# Mutating an antibody Fv against a Nitrospira HicB family antitoxin

The starting design is an antibody Fv modelled against a type II toxin-antitoxin system HicB family antitoxin from an unclassified Nitrospira. It sits across the target's N-terminal strand and a neighbouring helix.

Target: MNIMTLGNVQAQIVFDQDAELFRGEILGLTGSADCYGKTVDALKREFKKSLQIYLDECTRRAIAPYQ

Starting design: VH: QVQLPESGPRLVKPSETLSLTCSVSGESTSNEDYYWTWIRQHPGKGLEWIGNIDYDEFIIYSPSLKTRLTISIDTSKNQFYLRLNSATAADTAVYYCARLRETDDPDVARNPGVDVWGQGTTVTVSS VL: DIVMTQSPLSLPVTPGEPASISCRSSQSVLHSNGNNYLDWYLQKPGQSPQLLIYLASNRLSGVPDRFSGSGSGTYFTLKISRVEAEDVGVYYCMQRRVLPYTFGQGTKVEIK

Computed backbone of the complex, before any changes:
């Protein structure tokens, strides 16, 4: 299973053959977040976006984002 | 011309860390268009993609090495690096750094793939 | 993982004659954007690999036009219209449609 990282944050990558999509599940979060992309470059953008949305929500709710 | 010389120790003892540097010239590692890539070639002539890193420190690791593998980049030095912990004889290979161009834009001219390779450096893991 | 299978593994050739190498993938490398994420490389003796053909059929600038690539989905062919002595080496196909990126086992082309 492929791992992608951005800074200290890791995500597992799975390619869904039927959907023709890369799926990333972001690891080590107190909650959950995932991302999807048709290309690796698109997956990178969606990873950054999903992580930022998750972190902003945690800040707004005063929740520690990482386990 | 873009050049990607690899450097580092050529002999590594089992259980030690394999460390390599790729020094990029003729192209900036800050360029958003490129992924900087490690590929190795085993003595049986098999090529194996190891992982990519870009200017943003976005990294993708091969599943076969992920627990032992660290790829990093220093855009100020125009270099990127490979560290492979707990080396074994199976890690004996020629190691290449390379440039990958692959974008979300489907235009073929923007997606030539691995278009520049380093000369390769042989790393032997031997007790 | 997508397994890339090349045929033949060894290809002795006579200079001036055509040569053909096939590459079959265990899953389609065709993207919905219309591109086949399949590249061809030549590794000449003592050298690193060099890109010849990208996205199935696009010749890299500077590659002689005697090299051509074709195919779609799971079956691809590299053709050399007239083999020259400088064309000897090991030819690899590679897919970059899905992770991990994977290579064929290589086809050794040599003068007989």
């Amino acid at each position: 299973m492929n791992i992608m990282t951005l800074g200290n944050v890791q995500a597992q990558i799975v390619f869904d053959q039927d959907a023709e999509l890369f799926r990333g599940e972001i690891l080590g979060l107190t909650g959950s977040a995932d991302c999807y992309g048709k290309t690796v470059d698109a997956l990178k953008r969606e990873f950054k976006k999903s992580l930022q949305i998750y972190l902003d929500e945690c800040t707004r709710r005063a929740i520690a984002p990482y386990q | 011309q873009v050049q990607l010389p690899e450097s580092g120790p050529r002999l590594v003892k089992p259980s030690e860390t394999l460390s390599l540097t790729c020094s990029v010239s003729g192209e900036s590692t800050s360029n958003e268009d490129y992924y900087w890539t490690w590929i190795r070639q085993h003595p049986g002539k098999g090529l194996e993609w190891i992982g990519n890193i870009d200017y943003d420190e976005f990294i993708i690791y091969s599943p076969s090495l992920k627990t032992r593998l660290t790829i990093s980049i220093d855009t100020s030095k125009n270099q990127f690096y490979l560290r492979l912990n707990s080396a074994t004889a199976a890690d004996t290979a020629v190691y290449y750094c390379a440039r990958l161009r692959e974008t979300d834009d489907p235009d073929v001219a923007r997606n030539p793939g691995v278009d520049v390779w380093g000369q390769g450096t042989t790393v032997t893991v031997s007790s | 993982d997508i397994v890339m299978t090349q045929s033949p593994l060894s290809l002795p050739v006579t200079p001036g004659e055509p040569a053909s190498i096939s590459c079959r993938s265990s899953q389609s490398v065709l993207h919905s954007n219309g591109n086949n994420y399949l590249d061809w490389y030549l590794q000449k003796p003592g050298q690193s690999p060099q890109l010849l053909i990208y996205l199935a059929s696009n010749r890299l600038s500077g590659v002689p036009d005697r090299f051509s690539g074709s195919g779609s989905g799971t079956y691809f062919t590299l053709k050399i219209s007239r083999v020259e002595a400088e064309d000897v080496g090991v030819y690899y196909c590679m897919q970059r449609r899905v992770l991990p990126y994977t290579f064929g086992q290589g086809t050794k082309v040599e003068i007989k």

Binder residues carry the prefix H: for the heavy chain or L: for the light chain, and target residues have no prefix. Numbering is sequential along each chain and follows no antibody scheme. Every structure and outcome here is computed, and nothing has been measured.

CDR-H2 runs alongside the target strand, where H:I59 and H:Y61 pair backbone to backbone with T5 and I3. H:F58 rests against M4, K44 and F47. Along the helix, H:Y35 hydrogen-bonds to D41, and salt bridges join H:D54 to K44, H:D56 to K44 and K48, and H:D104 to R45. CDR-L3 covers the hydrophobic residues I13, F15, F22 and V40, while its L:R97 pairs with E20.

Each mutant is made from the best design so far, the incumbent, and compared with it.

## 1. H:D54W

H:D54, in CDR-H2, forms a salt bridge with K44. Tryptophan here is predicted to weaken binding to the target greatly.

The mutant has no reliable placement on the target. Losing the charge pair and adding a bulky ring probably both count against it. The starting design remains the incumbent.

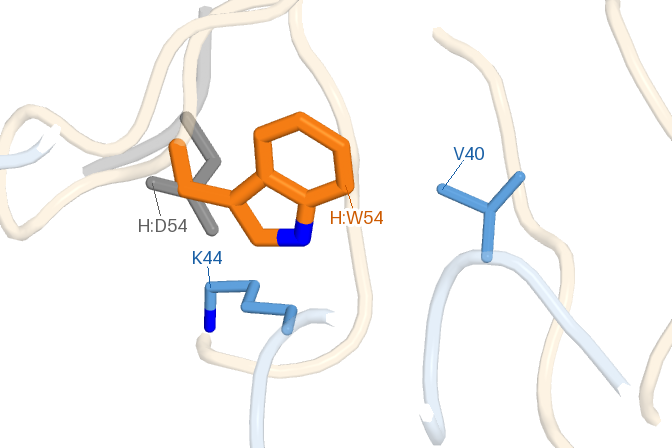
H:D54W beside target V40 and K44, with the old side chain in gray, the new one in orange and target residues in blue. The close-ups each come from a single predicted structure, whose polar contacts are dashed; some don't hold up in repeat predictions, and the text doesn't count them.

## 2. H:F58W

H:F58, also in CDR-H2, lies against M4, K44 and F47. The predicted affinity of the tryptophan mutant, set against the incumbent, comes out ahead.

H:W58 keeps those partners and also reaches L6 and V40, so the larger ring probably fills the hydrophobic space between strand and helix more fully. Nearby, H:Y35 gains packing and a hydrogen bond with K44, and H:Y61 meets T5, while H:D56 lets go of K44 and H:I60 eases away from V40. H:F58W is carried forward.

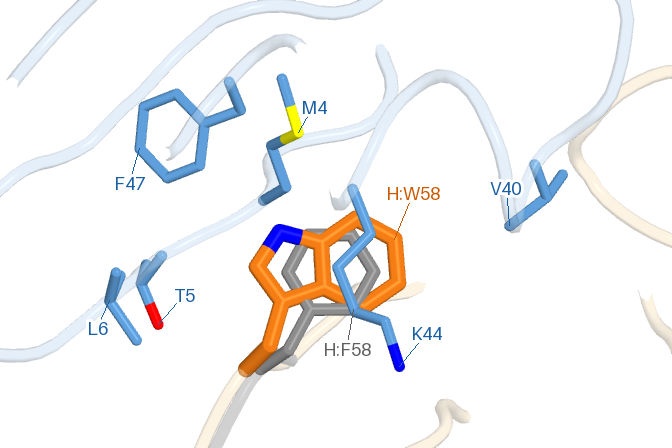
H:F58W among target M4, T5, L6, V40, K44 and F47.

## 3. H:D54E

Glutamate keeps the charge that H:D54 offers K44 but adds a methylene group. In this model, the mutation appears to leave the binder much worse at binding the target.

No dependable complex emerges, and the mutation is dropped. With tryptophan and glutamate both failing, the site seems to need the short reach of aspartate, since charge alone is not enough.

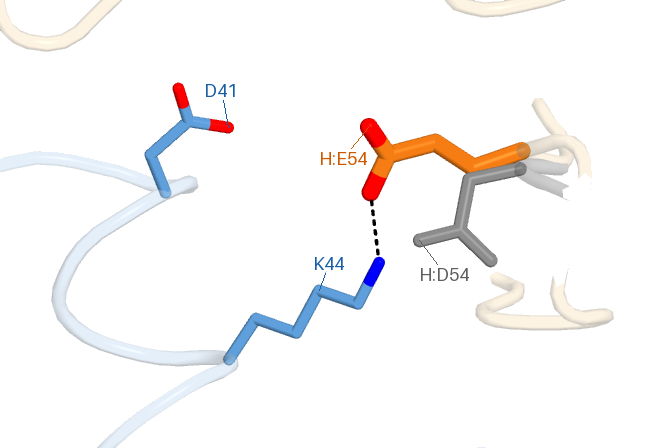
H:D54E beside target D41 and K44.

## 4. H:E57Y+L:P100T

H:E57 in CDR-H2 grazes T5, L6 and G7, and L:P100 in CDR-L3 just reaches N2. The prediction for the pair is severely impaired binding.

The model cannot place this mutant with confidence, and neither mutation is kept. One trades a charge for an aromatic ring and the other frees a backbone that proline restrains, but their effects cannot be separated.

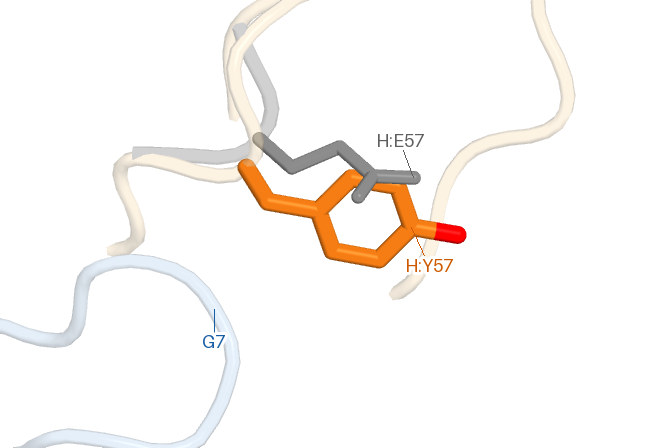
H:E57Y near target G7.

## 5. H:T103D

H:T103, in CDR-H3, makes only marginal contact with D41. Aspartate in its place is predicted to strengthen binding to the target.

The new carboxylate sits close to that of D41, where repulsion would normally be expected, so the contacts do not explain the gain. An effect on the shape of the loop is possible but unproven. H:T103D joins H:F58W in the incumbent.

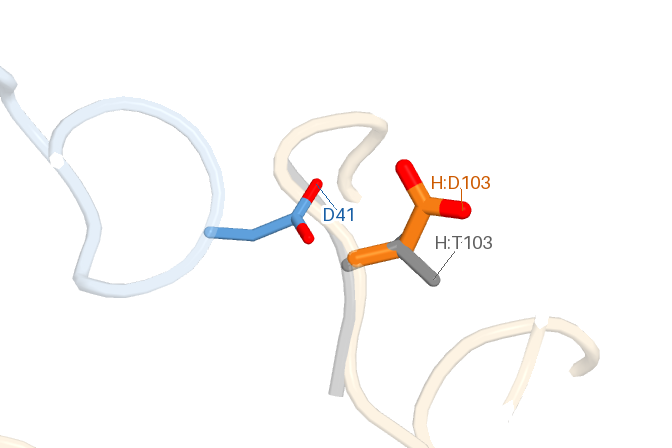
H:T103D next to target D41.

## 6. L:Y101V

L:Y101, in CDR-L3, brushes V40. Against the incumbent, the valine mutant comes out far behind in computed affinity.

It has no trustworthy bound arrangement and is set aside. So light a contact hardly accounts for the loss, which suggests that the tyrosine supports the binder's own loops in a way that a small branched side chain cannot.

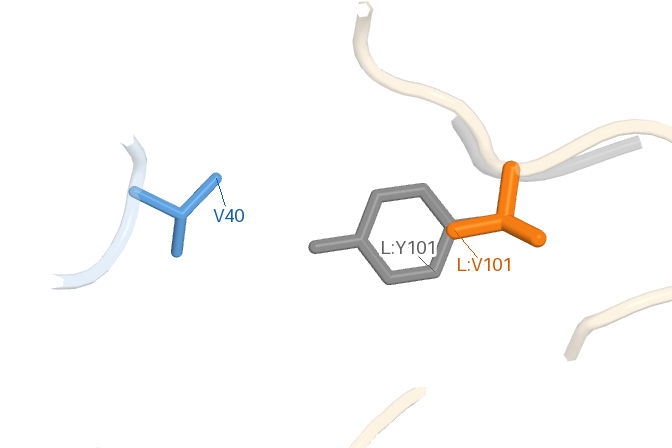
L:Y101V near target V40.

## 7. H:Y35W+H:I60V

H:Y35 in CDR-H1 hydrogen-bonds to D41 and K44 and leans on K44. H:I60 in CDR-H2 skims I3, M4, I13 and V40. As modelled, the two mutations leave the binder far worse at binding the target.

The placement becomes uncertain, and the incumbent stands. Tryptophan is larger than tyrosine and lacks its hydroxyl, so it could disrupt the polar contacts with the helix, although this mutant does not isolate that effect.

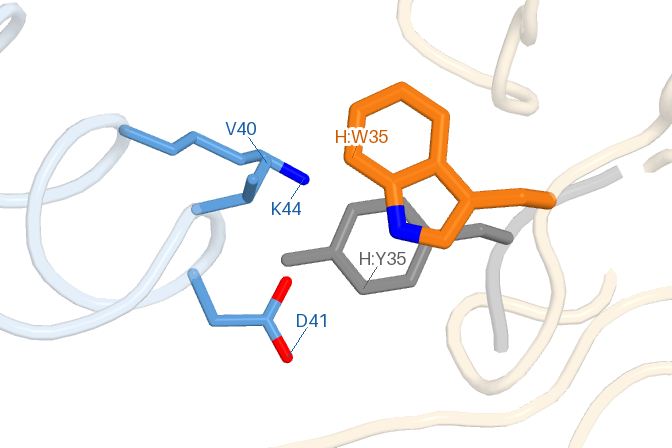
H:Y35W beside target V40, D41 and K44.

## 8. H:I60V+L:P100S

H:I60 lies loosely against I3, M4, I13 and V40, and L:P100 is just within reach of N2. For valine and serine together, the model reports improved binding.

L:S100 hydrogen-bonds to N2 through both backbone and side chain, while H:V60 stays in light contact with N2, I3, M4 and I13. N2 also gains a backbone hydrogen bond from H:Y61, and gives up its bond to the L:L99 backbone and its packing with H:P63.

Serine offers a hydroxyl and a backbone NH that proline lacks, a plausible source of the gain, but the credit belongs to the pair. Both mutations are carried forward. That valine is accommodated here makes H:Y35W the likelier cause of the loss in mutant 7.

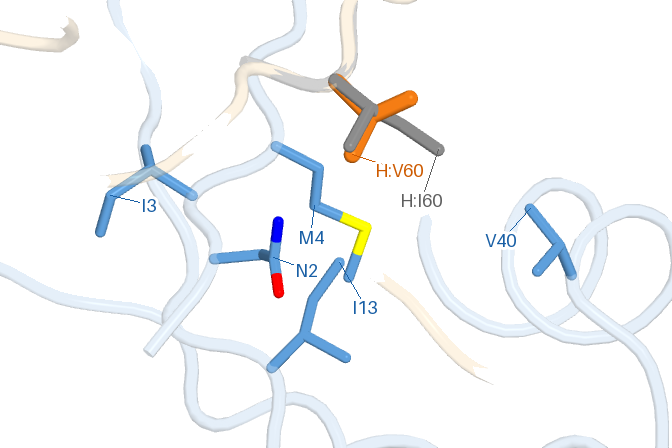
H:I60V among target N2, I3, M4, I13 and V40.

## 9. L:Q27S+L:V98M

L:Q27 in CDR-L1 now only grazes Q17, and L:V98 in CDR-L3 nestles against F15 and F22. Together, the mutations are predicted to weaken binding sharply.

L:S27 has no lasting contact with the target, and L:M98 keeps F15 but loses F22. New packing of H:P63 with N2 and H:K66 with I3 does not compensate. Long, flexible methionine may fit the aromatic patch less well than valine, though the serine could also contribute. Neither is kept.

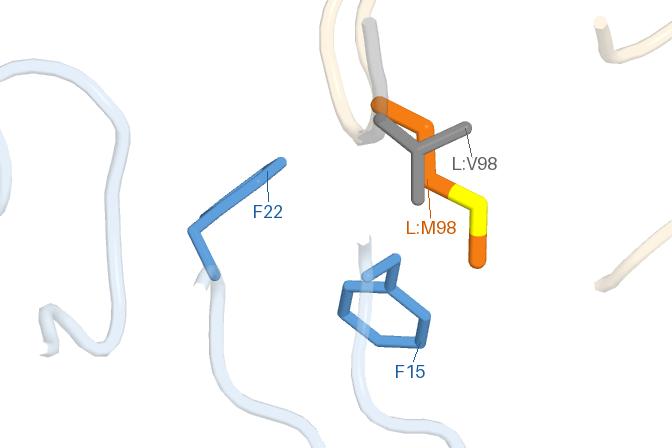
L:V98M beside target F15 and F22.

## 10. L:L99Y+L:S100I

In CDR-L3, L:L99 sits against N2, I13 and V40, and L:S100 hydrogen-bonds to N2. The modelled affinity of this double mutant falls far behind that of the incumbent.

No convincing complex is found, and the pair is discarded. Isoleucine removes the hydroxyl facing N2, and tyrosine brings a large ring with a polar tip to a mostly hydrophobic site. Either could be responsible.

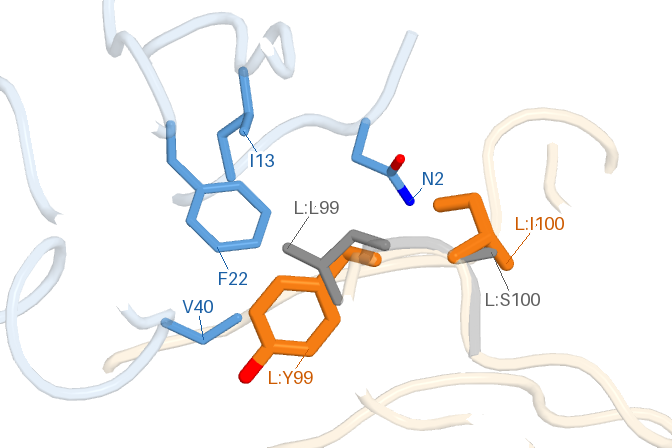
L:L99Y+L:S100I laid onto the earlier design's pose, with target N2, I13, F22 and V40.

## 11. L:V98A

This mutation trims L:V98, which contacts F15 and F22, to a methyl group. In the model, alanine appears to make the binder much poorer at binding the target.

The mutant cannot be positioned reliably, probably because alanine is too small to cover the aromatic rings. Valine stays.

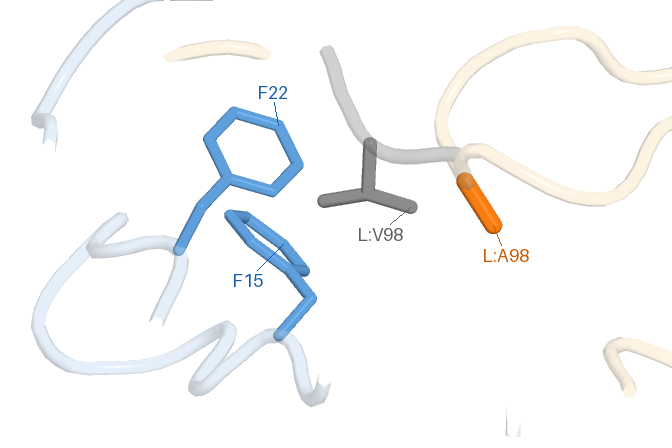
L:V98A beside target F15 and F22.

## 12. L:Y101F

Phenylalanine keeps the ring of L:Y101, at the fringe of V40, and removes only the hydroxyl. The computed result is greatly impaired binding.

Again the model settles on no clear placement. Both valine and phenylalanine lack the hydroxyl, which may therefore help organise the binder, although the target contacts show no such role. Tyrosine stays.

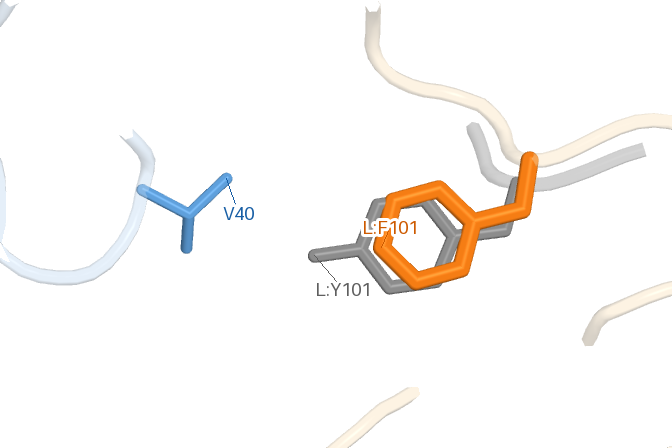
L:Y101F near target V40.

## 13. H:D105E+L:Y37L

Neither H:D105 in CDR-H3 nor L:Y37 in CDR-L1 touches the target consistently. Changing both is predicted to weaken binding by a wide margin.

The new residues make no steady contact either, but neighbouring H:D104 changes. It loses its hydrogen bonds to T39 and D41 and its contact with A42, instead resting on T39 with its charge near D41. The harm may thus be indirect, through the shape of CDR-H3, and could come from either mutation. Both are dropped.

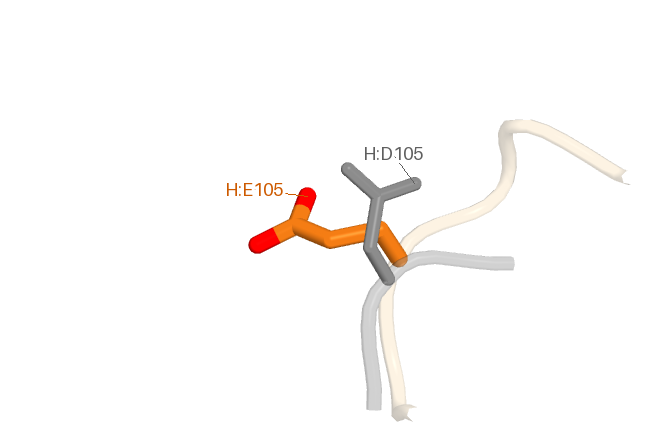
H:D105E, with no target residue close enough to be drawn.

## 14. L:V98T

Threonine nearly matches the shape of L:V98, which lies against F15 and F22, but swaps a methyl for a hydroxyl. Its predicted affinity comes out far behind the incumbent's.

The bound arrangement is uncertain, and valine is retained. A hydroxyl is probably costly to bury against these rings. Taken with alanine and methionine, this points to a need for both valine's size and its nonpolar surface.

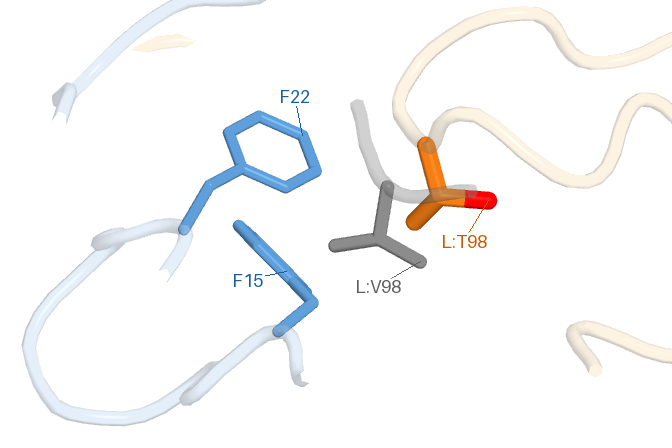
L:V98T beside target F15 and F22.

## 15. L:L99F

L:L99 contacts N2, I13 and V40. In this model, phenylalanine appears to leave the binder far worse at binding the target.

L:F99 keeps those partners and adds F22. Packing also appears between H:V60 and I13, H:Y61 and T5, and H:E102 and V40, while H:D104 leaves A42. These contacts do not explain the loss, though the rigid ring may strain a fit that suits leucine. The incumbent is unchanged.

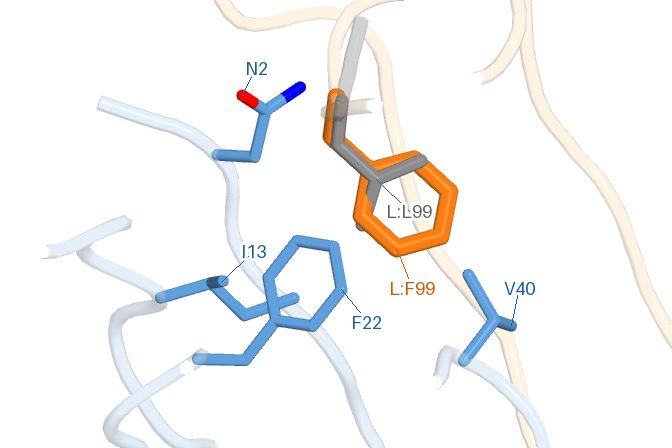
L:L99F among target N2, I13, F22 and V40.

## 16. H:P106E

H:P106, in CDR-H3, has no persistent contact with the target. The model's verdict on glutamate is strongly impaired binding.

H:E106 finds no stable partner either. H:D104 loses its hydrogen bonds to T39 and D41 and simply rests on T39. H:D103 exchanges its close charge approach to D41 for packing, and H:P63 meets N2. Proline probably holds the loop in a shape that presents H:D104 to the helix, and it is retained.

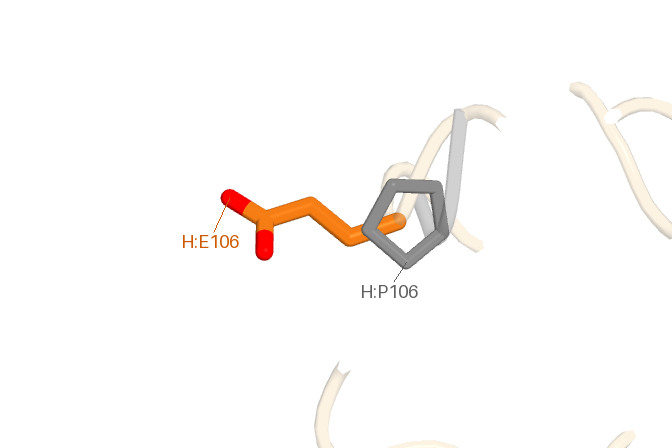
H:P106E, with no target residue near enough to be shown.

## 17. H:V60A

H:V60 lightly touches N2, I3, M4 and I13. Shortening it to alanine is predicted to weaken binding greatly.

No secure placement results, and valine stays. Isoleucine and valine are both β-branched and favor extended backbone, so alanine may loosen the stretch of CDR-H2 that pairs with the target strand, or leave a cavity.

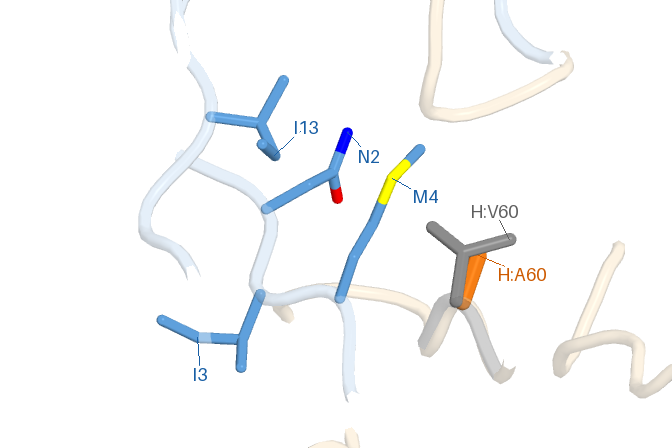
H:V60A among target N2, I3, M4 and I13.

## 18. H:Y61W+H:D103Q

H:Y61 in CDR-H2 uses its backbone to hydrogen-bond with N2 and I3, and H:D103 in CDR-H3 sits near the like charge of D41. In expected affinity, the double mutant trails far behind the incumbent.

H:W61 keeps the backbone bonds and adds packing against I3 and T5, H:Q103 only grazes D41, and L:L99 loses I13. Extra packing and relief of the apparent repulsion are evidently not enough, and the contacts do not show which mutation is responsible. Neither is kept.

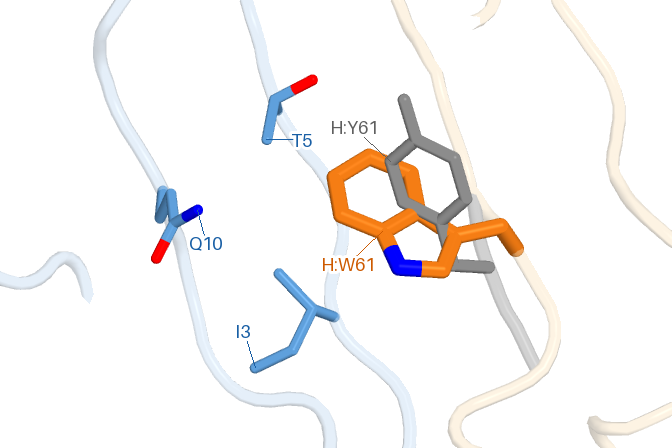
H:Y61W beside target I3, T5 and Q10.

## The final design

The best design overall is mutant 8, which carries H:F58W+H:I60V+H:T103D+L:P100S. It is predicted to bind far better than the starting design, and its interface is modelled with confidence.

Final design: VH: QVQLPESGPRLVKPSETLSLTCSVSGESTSNEDYYWTWIRQHPGKGLEWIGNIDYDEWIVYSPSLKTRLTISIDTSKNQFYLRLNSATAADTAVYYCARLREDDDPDVARNPGVDVWGQGTTVTVSS VL: DIVMTQSPLSLPVTPGEPASISCRSSQSVLHSNGNNYLDWYLQKPGQSPQLLIYLASNRLSGVPDRFSGSGSGTYFTLKISRVEAEDVGVYYCMQRRVLSYTFGQGTKVEIK

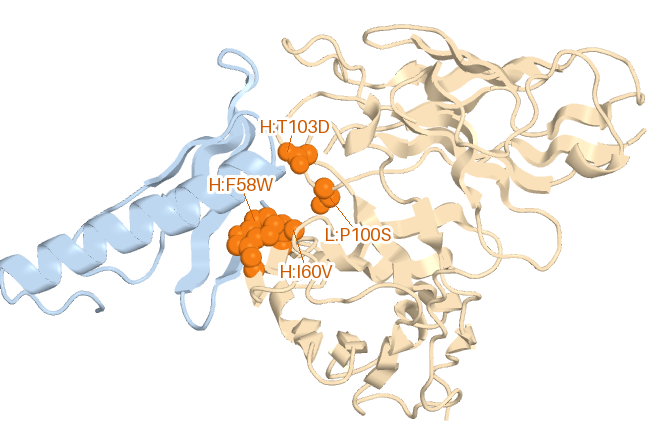
The whole final complex, with the target in pale blue, the binder in pale orange and the side chains that differ from the start as orange spheres.

## What this target wants from a binder

Along the target helix, the predictions favor a large aromatic surrounded by closely fitted polar groups. H:W58 covers M4, V40, K44 and F47, the short carboxylate of H:D54 pairs with K44, and H:Y35 hydrogen-bonds to D41 and K44. The acidic H:D56 and H:D104 meet K48 and R45. H:D103 is also favored over threonine, for reasons the contacts leave open.

Along the N-terminal strand, the favored design pairs backbones through H:I59 and H:Y61, with a β-branched residue between them. Small, polar L:S100 engages N2, though its benefit is seen only together with H:V60. The hydrophobic patch appears to prefer aliphatic side chains of moderate size, with L:V98 on F15 and F22 and L:L99 on I13 and V40, beside the salt bridge from L:R97 to E20.

The predictions argue against lengthening H:D54, shrinking H:V60, making L:V98 smaller or polar, and replacing L:L99 with an aromatic ring. They also favor leaving L:Y101 and H:P106 alone, since these residues hardly meet the target but may hold the binding loops in shape.